# Shaping a helical minibinder against ribonuclease III

A phenylalanine set among the charged side chains of a helix is the landmark of this site on ribonuclease III from Lactobacillales, an enzyme that cuts double-stranded RNA. The binder is an 82-residue protein that lays two helices against it. Every structure and binding outcome here comes from computation, and none has been measured.

Target sequence: MKEGQKRKGMESMDSQFLEKLQENFNIVFHDVSLLDQAFTHSSYVNEHRQLQLSDNERLEFLGDAVLELLVSRFLYSQYPDVPEGTLTKLRAAIVKEDSLAAFARECHFDRYIALGKGEERSGGRERVALLCDLFESFLGALYLDQGLEKSEAFLKQVVYPKVLSGAFFT

Starting binder: ELSEEERRRRREERARIQAEFEEKEEELAEEFEEAMRRIIEIEREGGDAEEKRRRMREIKEEWLRRVDEVFRDFARRMREAQ

This is the structural model for those sequences.
Amino acid sequence: MKEGQKRKGMESMDSQFLEKLQENFNIVFHDVSLLDQAFTHSSYVNEHRQLQLSDNERLEFLGDAVLELLVSRFLYSQYPDVPEGTLTKLRAAIVKEDSLAAFARECHFDRYIALGKGEERSGGRERVALLCDLFESFLGALYLDQGLEKSEAFLKQVVYPKVLSGAFFT
Amino acid sequence: ELSEEERRRRREERARIQAEFEEKEEELAEEFEEAMRRIIEIEREGGDAEEKRRRMREIKEEWLRRVDEVFRDFARRMREAQ
């Protein structure tokens, strides 16, 4: 069974992944090239320089900003009686590297990122930092494609239920 | 215990604070979009990549500080109107 690996490039995104995004999250990208870019690691670009691909680093940067805004809005409106210092610590725990990597795995995003052969062999598909970046790059792509409201709807499905369950409180 | 009139007055005050906060949230959303436009413009400029990243981080951090300020004020006022 050919799982967790896919070809990257302008001509294809795994149709199974597109179906999963629709079925699980009600997301259909208007510009699939943004999704392709979000799932293209720099190691893949380095091994395929003749294709002139863009890696996901710029989308990661945007996704980090989107995530910080939406989680802050959620926490302060959801927990008005909680001290501000406690909310700051809670936000940090939610957006911490290992937390975002776990969310990426729960969404099965690790299956679809394009990695260079060296990165794949060294365990990149399981690497916490890489998966954290992947979650953020997806969110950045979603924001550019469909705006802040759709980005928030995604977090309401994936992230906020875990917060409401008390998983991040200490 | 609080009278029914006092409980109603506190509910009305909290509702007012909430409405003011929602207006502030709309302002923050507009500022976010402007901050993102500025960041994208910097990305497109020629020049040193490290300096561009520094400028983009500064915009993001400044905006986050403003978000925290608005939300802290809301949380404080809601606690005081409990």
């Amino acid at each position: 069974m050919k799982e967790g690996q896919k070809r990257k490039g302008m001509e294809s995104m795994d149709s199974q992944f597109l179906e999963k995004l629709q079925e699980n999250f009600n997301i259909v990208f208007h510009d699939v090239s943004l999704l392709d870019q979000a799932f293209t690691h720099s190691s893949y670009v380095n091994e395929h320089r003749q294709l002139q691909l863009s890696d996901n680093e710029r989308l990661e940067f945007l996704g980090d900003a989107v995530l910080e805004l939406l989680v802050s809005r959620f926490l302060y409106s959801q927990y008005p009686d909680v001290p501000e210092g406690t909310l700051t610590k809670l936000r940090a725990a939610i957006v911490k590297e290992d937390s975002l990597a776990a969310f990426a795995r729960e969404c099965h995003f690790d299956r679809y990122i394009a990695l260079g052969k060296g990165e794949e062999r060294s365990g990149g598909r399981e690497r916490v930092a890489l998966l954290c970046d992947l979650f953020e790059s997806f969110l950045g792509a979603l924001y550019l494609d469909q705006g802040l409201e759709k980005s928030e709807a995604f977090l309401k499905q994936v992230v906020y239920p875990k917060v409401l369950s008390g998983a991040f409180f200490t | 215990e609080l009278s029914e009139e006092e409980r109603r007055r506190r509910r009305e005050e909290r509702a007012r604070i909430q409405a003011e906060f929602e207006e502030k949230e709309e302002e923050l959303a507009e500022e976010f979009e402007e901050a993102m436009r500025r960041i994208i413009e910097i990305e497109r400029e020629g020049g040193d990549a490290e300096e561009k990243r520094r400028r983009m981080r500064e915009i993001k951090e400044e905006w986050l500080r403003r978000v925290d300020e608005v939300f802290r004020d809301f949380a404080r006022r809601m606690r005081e109107a409990q």

In the starting model, the binder's first helix reaches from target Arg73, past Tyr143, to Phe61 and Arg58. The second runs back along target Asp64, Leu69 and Tyr76, with salt bridges to Arg91 and Glu84 near its far end. All mutations are in the binder. Each mutant is made from and compared with the parent sequence, meaning the best design up to that point.

## 1. Arg53 to Lys

Evaluating Arg53 to Lys suggests essentially unchanged binding to the target. The arginine, on the second helix, only grazes target Glu57, and the lysine does the same. Exchanging one long cation for another at so marginal a contact appears to matter little, and the parent sequence stays.

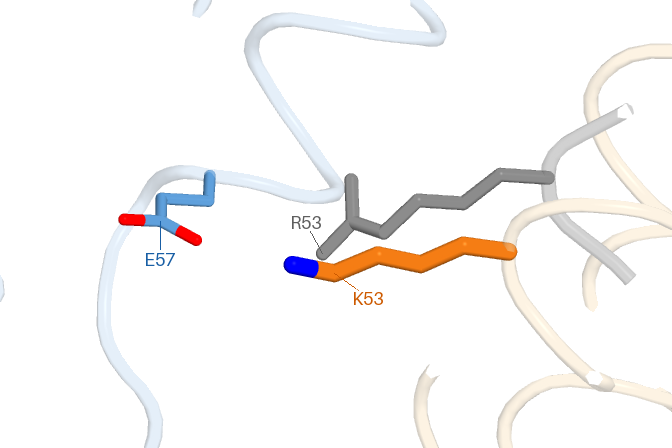
Arg53 to Lys beside target Glu57, with the old side chain gray, the new one orange and target residues blue, as in all the close-ups. Each close-up shows one of several predicted models, with close polar atoms joined by dashes; the text goes by what most predictions agree on, which may be fewer bonds.

## 2. Glu33 to Trp

The Glu33 to Trp mutant is predicted to bind worse and is dropped. Glu33, on the first helix, hydrogen-bonds to target Tyr143. Tryptophan has no carboxylate to accept that bond and is much bulkier. Either difference could be responsible, but the mutant cannot be placed reliably on the target, so its contacts are unknown.

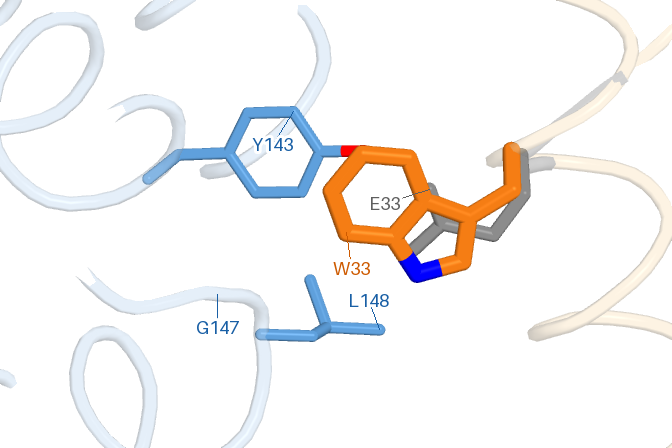
Glu33 to Trp, laid onto the parent's pose, with target Tyr143, Gly147 and Leu148.

## 3. Arg79 to Tyr

When Arg79 to Tyr is introduced, predicted binding holds about steady. Near the end of the second helix, the arginine skims the target loop of Pro80, Asp81 and Val82. The tyrosine rests against Asp81, but this added contact brings no evident advantage, and the mutation is not kept.

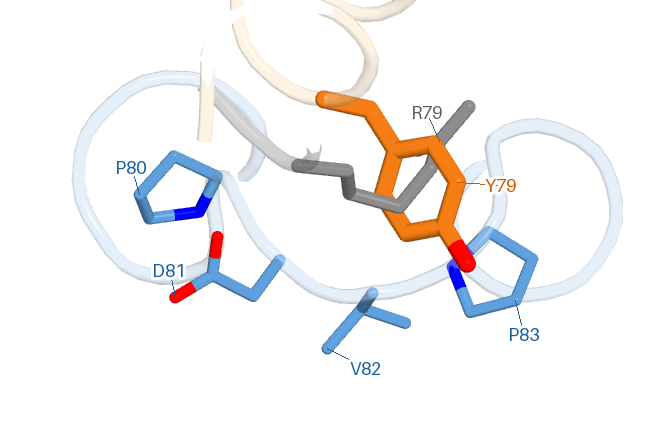
Arg79 to Tyr beside target Pro80, Asp81, Val82 and Pro83.

## 4. Phe32 to His

With Phe32 to His, predicted affinity sinks below that of the parent sequence. Phe32 projects from the first helix onto target Ala65, Val66 and Tyr143, a largely nonpolar patch. The mutant has no dependable bound model, but a smaller, more polar ring would plausibly cover this surface less well and cost more to remove from water. Phenylalanine stays.

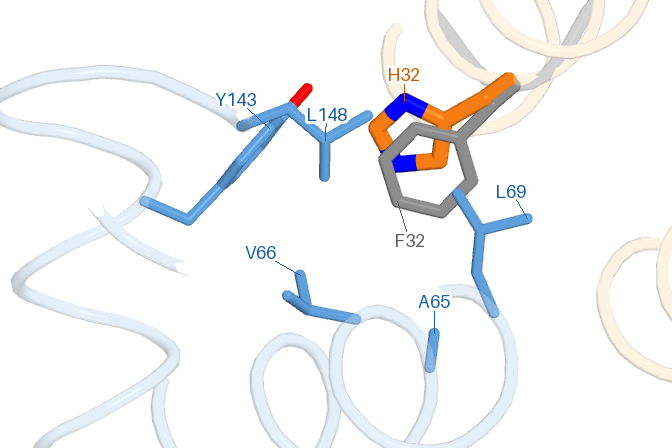
Phe32 to His, laid onto the parent's pose, with target Ala65, Val66, Leu69, Tyr143 and Leu148.

## 5. Glu43 to Ser

Under Glu43 to Ser, interaction with the target is expected to be largely unaffected. Glu43, late in the first helix, lies against target Arg58 and forms a salt bridge with it. Serine keeps the contact without the charge pairing, which suggests that this bridge contributes little in the present design. The parent sequence is retained.

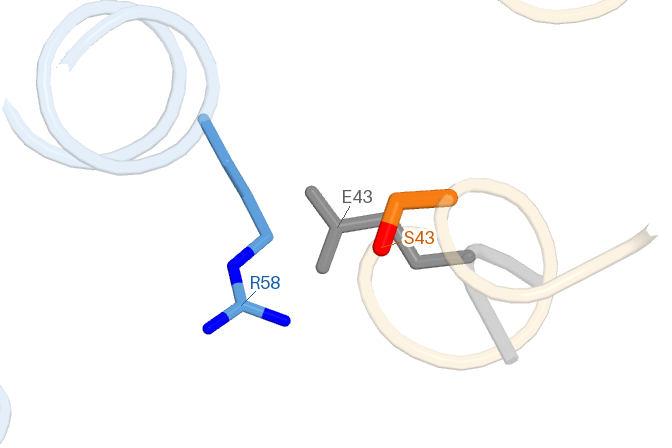
Glu43 to Ser beside target Arg58.

## 6. Glu33 to Ser and Arg53 to Ile

Modelling Glu33 to Ser together with Arg53 to Ile suggests poorer binding, and both are set aside. The pair yields no reliable placement on the target. Serine may be too short to preserve the hydrogen bond to target Tyr143, while isoleucine removes a positive charge near target Glu57. The first explanation would agree with mutant 2, but neither mutation is tested alone.

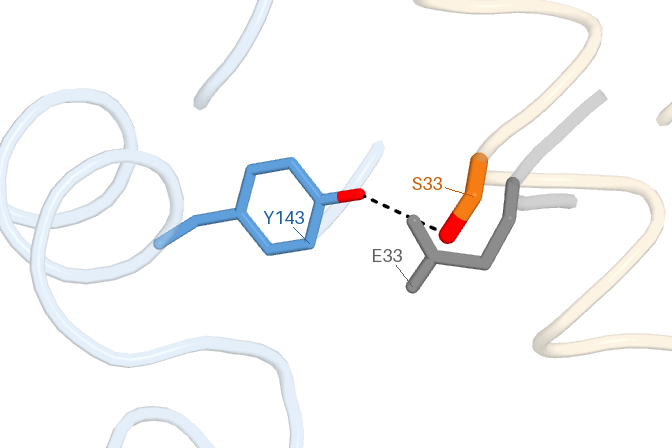
Glu33 to Ser beside target Tyr143.

## 7. Lys60 to Ala and Trp63 to Phe

The mutant combining Lys60 to Ala and Trp63 to Phe is a predicted loss and is discarded. In the parent's second helix, Lys60 pairs with target Asp64 and touches Ala65, while Trp63 covers target Leu69. The mutations remove a charge and shrink a ring at once. The resulting complex is too uncertain to read, and this comparison cannot apportion the loss.

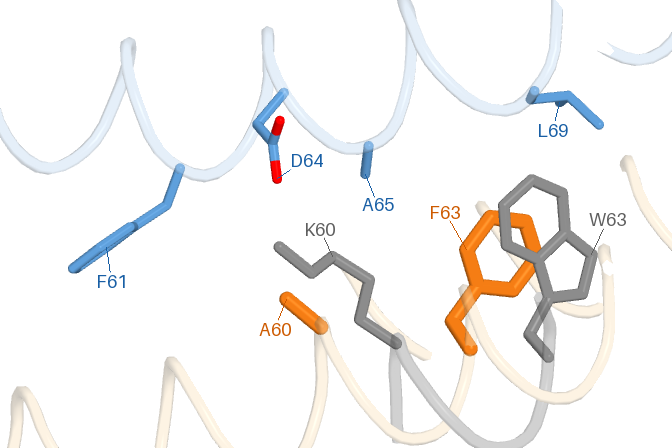
Lys60 to Ala and Trp63 to Phe, with target Phe61, Asp64, Ala65 and Leu69.

## 8. Glu25 to Asp

When Glu25 to Asp enters the parent sequence, predicted binding improves. Both acids, on the first helix, lie against target Arg73 and form a salt bridge with it. The new contacts arise elsewhere: binder Arg14 pairs with target Asp81, binder Glu33 settles against target Tyr143, and binder Phe74 meets target Tyr76. A side chain shorter by one methylene may let the helices seat differently. This mutant becomes the parent sequence.

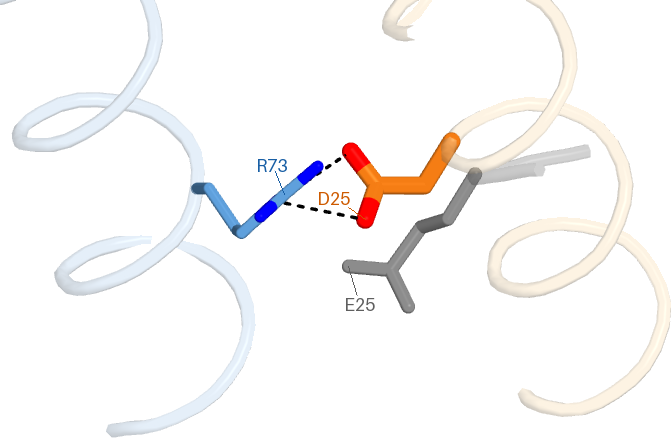
Glu25 to Asp beside target Arg73.

## 9. Glu43 to Lys

The Glu43 to Lys mutant's predicted affinity falls below the parent's. In the current parent, Glu43 touches target Arg58 without a salt bridge. No trustworthy pose emerges for the mutant, but repulsion between lysine and arginine is a reasonable inference. Read with the serine mutant, this suggests that the position tolerates losing its charge better than reversing it. Glutamate remains.

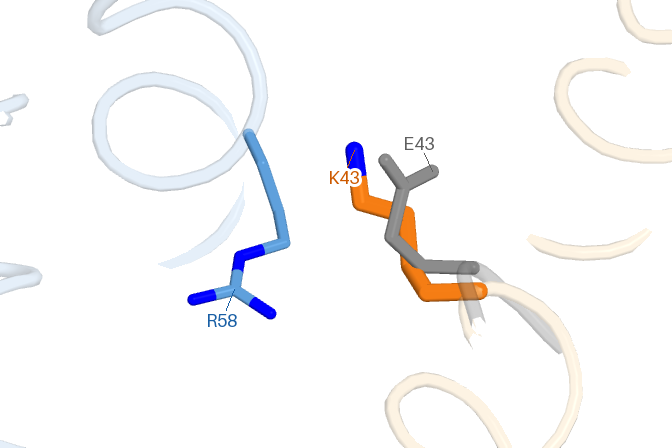
Glu43 to Lys, laid onto the parent's pose, beside target Arg58.

## 10. Lys60 to Ala

Under Lys60 to Ala alone, interaction with the target is predicted to be strongly disfavoured. The parent's lysine lies along target Phe61 and pairs its amino group with Asp64. Alanine can supply neither the reach nor the charge, and the mutant has no convincing bound arrangement. It is rejected. This mutation could account for the loss in mutant 7, although the parent differs.

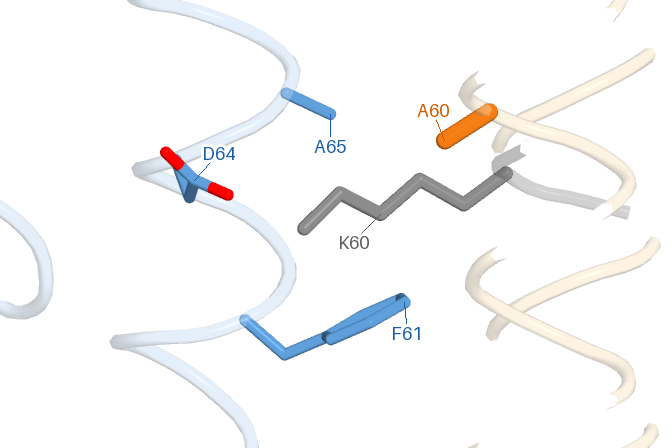
Lys60 to Ala, with target Phe61, Asp64 and Ala65.

## 11. Ala29 to Val

Evaluating Ala29 to Val suggests better binding. On the first helix, alanine scarcely reaches target Arg73 and Leu148, whereas valine packs against Leu148. Its two extra methyl groups probably fill spare room beside that nonpolar side chain. Binder Met36 loses its contact with target Leu62, but the balance is favourable and Val29 is carried forward.

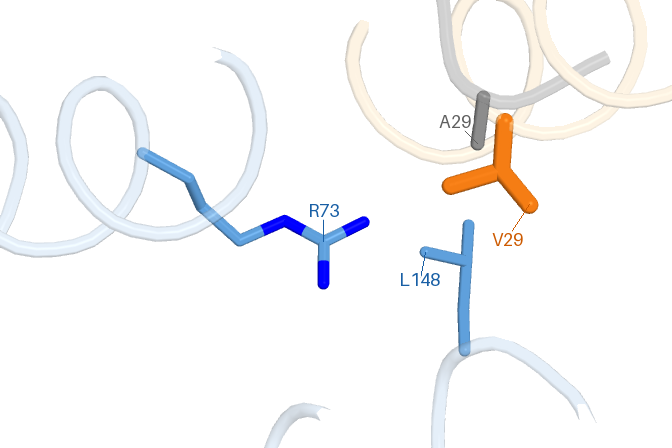
Ala29 to Val between target Arg73 and Leu148.

## 12. Glu43 to Asp and Trp63 to Phe

The mutant with Glu43 to Asp and Trp63 to Phe is predicted to bind far better and becomes the parent sequence. Asp43 keeps the packing and salt bridge that Glu43 makes with target Arg58 in the preceding parent's model. Phe63 covers target Leu69, as tryptophan does. Smaller side chains of similar chemistry may fit more snugly, but the unchanged partners do not explain the gain, and neither mutation can be credited alone. Phe63 also appears in mutant 7, so a failed pair need not condemn both members.

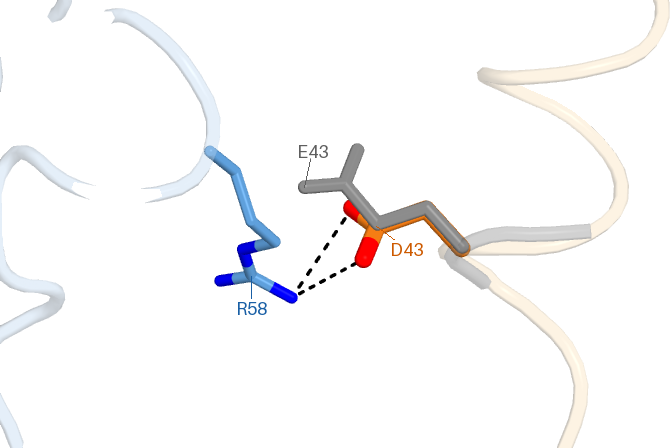
Glu43 to Asp beside target Arg58.

## 13. Arg79 to Lys

When Arg79 to Lys is introduced, computed binding stays about level. The arginine now just brushes target Pro83 and Glu84, and the lysine makes no persistent contact. Losing so faint a touch apparently costs little, and the parent sequence is unchanged.

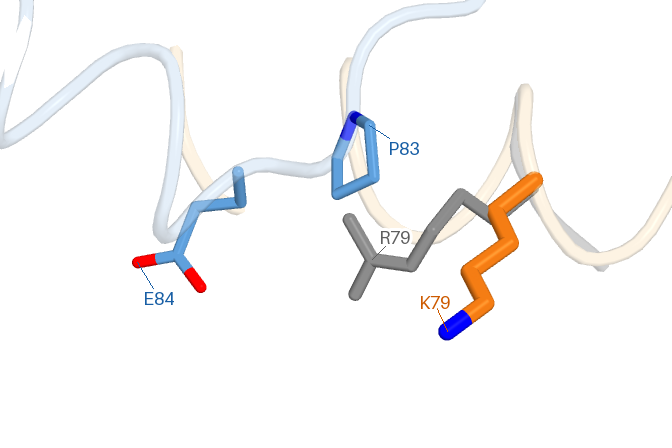
Arg79 to Lys near target Pro83 and Glu84.

## 14. Ile40 to Phe and Gln82 to Arg

With Ile40 to Phe and Gln82 to Arg, predicted affinity drops far below the parent's. Ile40, on the first helix, has only a glancing contact with target Leu144, while Phe40 presses on both Leu144 and Arg58. At the binder's tail, Arg82 rests on target Asp81, which glutamine hardly reaches. Binder Met36 also regains target Leu62.

Against these additions, target Tyr143 loses its hydrogen bond to binder Glu33 and its packing with both Glu33 and Met36. The larger ring may lever the first helix away, though the effects of the two mutations cannot be separated. Neither is kept.

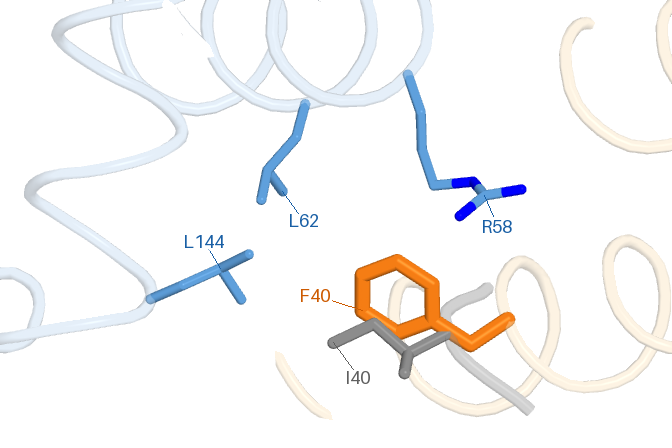
Ile40 to Phe, with target Arg58, Leu62 and Leu144.

## 15. Lys60 to Leu

Under Lys60 to Leu, the predicted interaction is much weaker. Leucine preserves the lysine's packing on target Phe61 and Ala65 but loses the salt bridge to Asp64. Together with the alanine result, this points to the charge as essential: nonpolar contact alone seems to leave the target's carboxylate without a partner. Lysine stays.

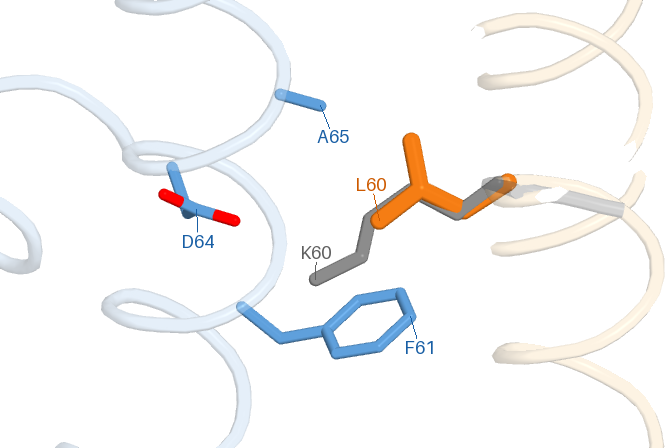
Lys60 to Leu, with target Phe61, Asp64 and Ala65.

## 16. Phe71 to Ser

Modelling Phe71 to Ser suggests far poorer binding. From the second helix, the phenylalanine spans target Ser72, Arg73 and Tyr76, whereas serine touches only Tyr76. A small polar group probably leaves much of that broad surface uncovered, and the mutation is rejected.

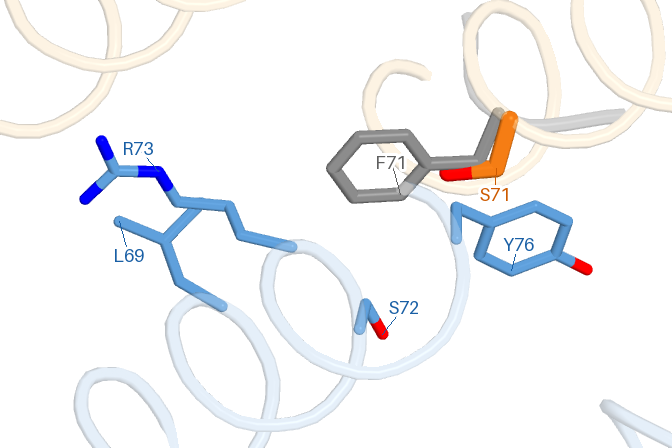
Phe71 to Ser, with target Leu69, Ser72, Arg73 and Tyr76.

## 17. Arg79 to Gln

The Arg79 to Gln mutant is predicted to bind better and is kept. The arginine's light contact with target Pro83 and Glu84 gives way to an equally light one with Asp81, Val82 and Pro83. Farther away, binder Lys60 gains a hydrogen bond to the backbone of target Phe61. The benefit may therefore be indirect, since the local contacts do not explain it. Nor is removing a charge sufficient, given that tyrosine made no difference in an earlier parent.

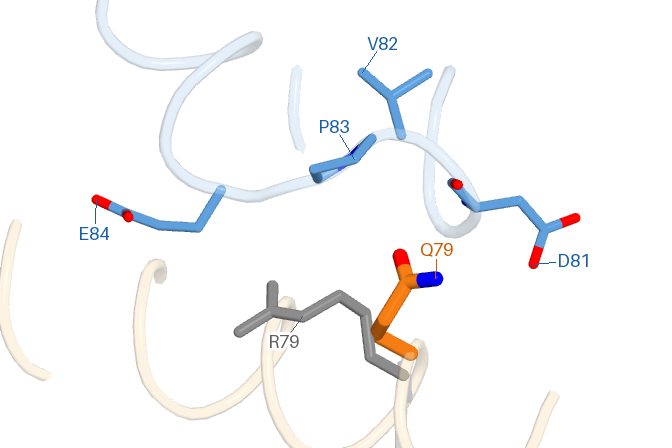
Arg79 to Gln beside target Asp81, Val82, Pro83 and Glu84.

## What the target asks of a binder

Mutant 17 is the best design overall. It carries Asp25, Val29, Asp43, Phe63 and Gln79, has a confidently modelled interface, and is predicted to bind far better than the starting design.

Final binder: ELSEEERRRRREERARIQAEFEEKDEELVEEFEEAMRRIIEIDREGGDAEEKRRRMREIKEEFLRRVDEVFRDFARRMQEAQ

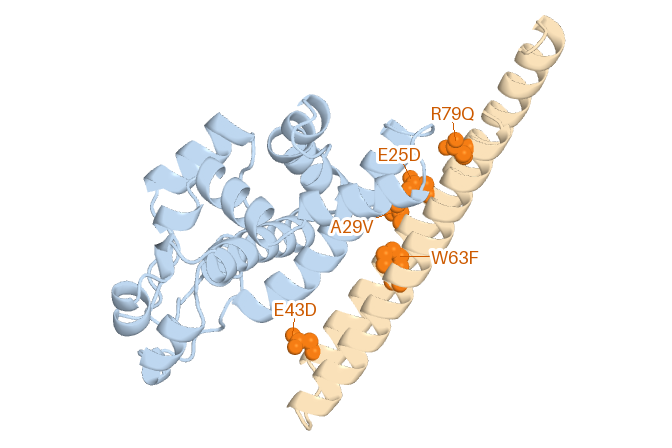
The final complex, with the target pale blue, the binder pale orange and side chains that differ from the start shown as orange spheres.

The predictions favour a nonpolar contact surface framed by matched charges. Binder Phe32 covers target Ala65, Val66, Leu69, Tyr143 and Leu148, and binder Phe71 covers target Ser72, Arg73 and Tyr76. Both positions appear to need a large nonpolar ring. Binder Val29 adds a small branched group against target Leu148, and binder Phe63 lies on target Leu69.

Among the binder's polar residues, the clearest preference is for Lys60, whose long chain crosses target Phe61 and brings a positive charge to Asp64. Binder Glu33 seems well suited to hydrogen bonding with target Tyr143. Short acids at binder positions 25 and 43 meet target Arg73 and Arg58, although Asp43 is supported only in combination with Phe63. Glutamine is preferred at the peripheral position 79. Binder Arg14, Asp68 and Arg72 pair with target Asp81, Arg91 and Glu84, respectively, but their importance is untested, and Arg72 also sits near the like charge of Arg91.

The predictions argue against removing the charge at binder position 60, placing a cation at 43, or putting smaller polar residues at 32 and 71. They also discourage adding bulk that gains peripheral contacts at the expense of those with target Tyr143.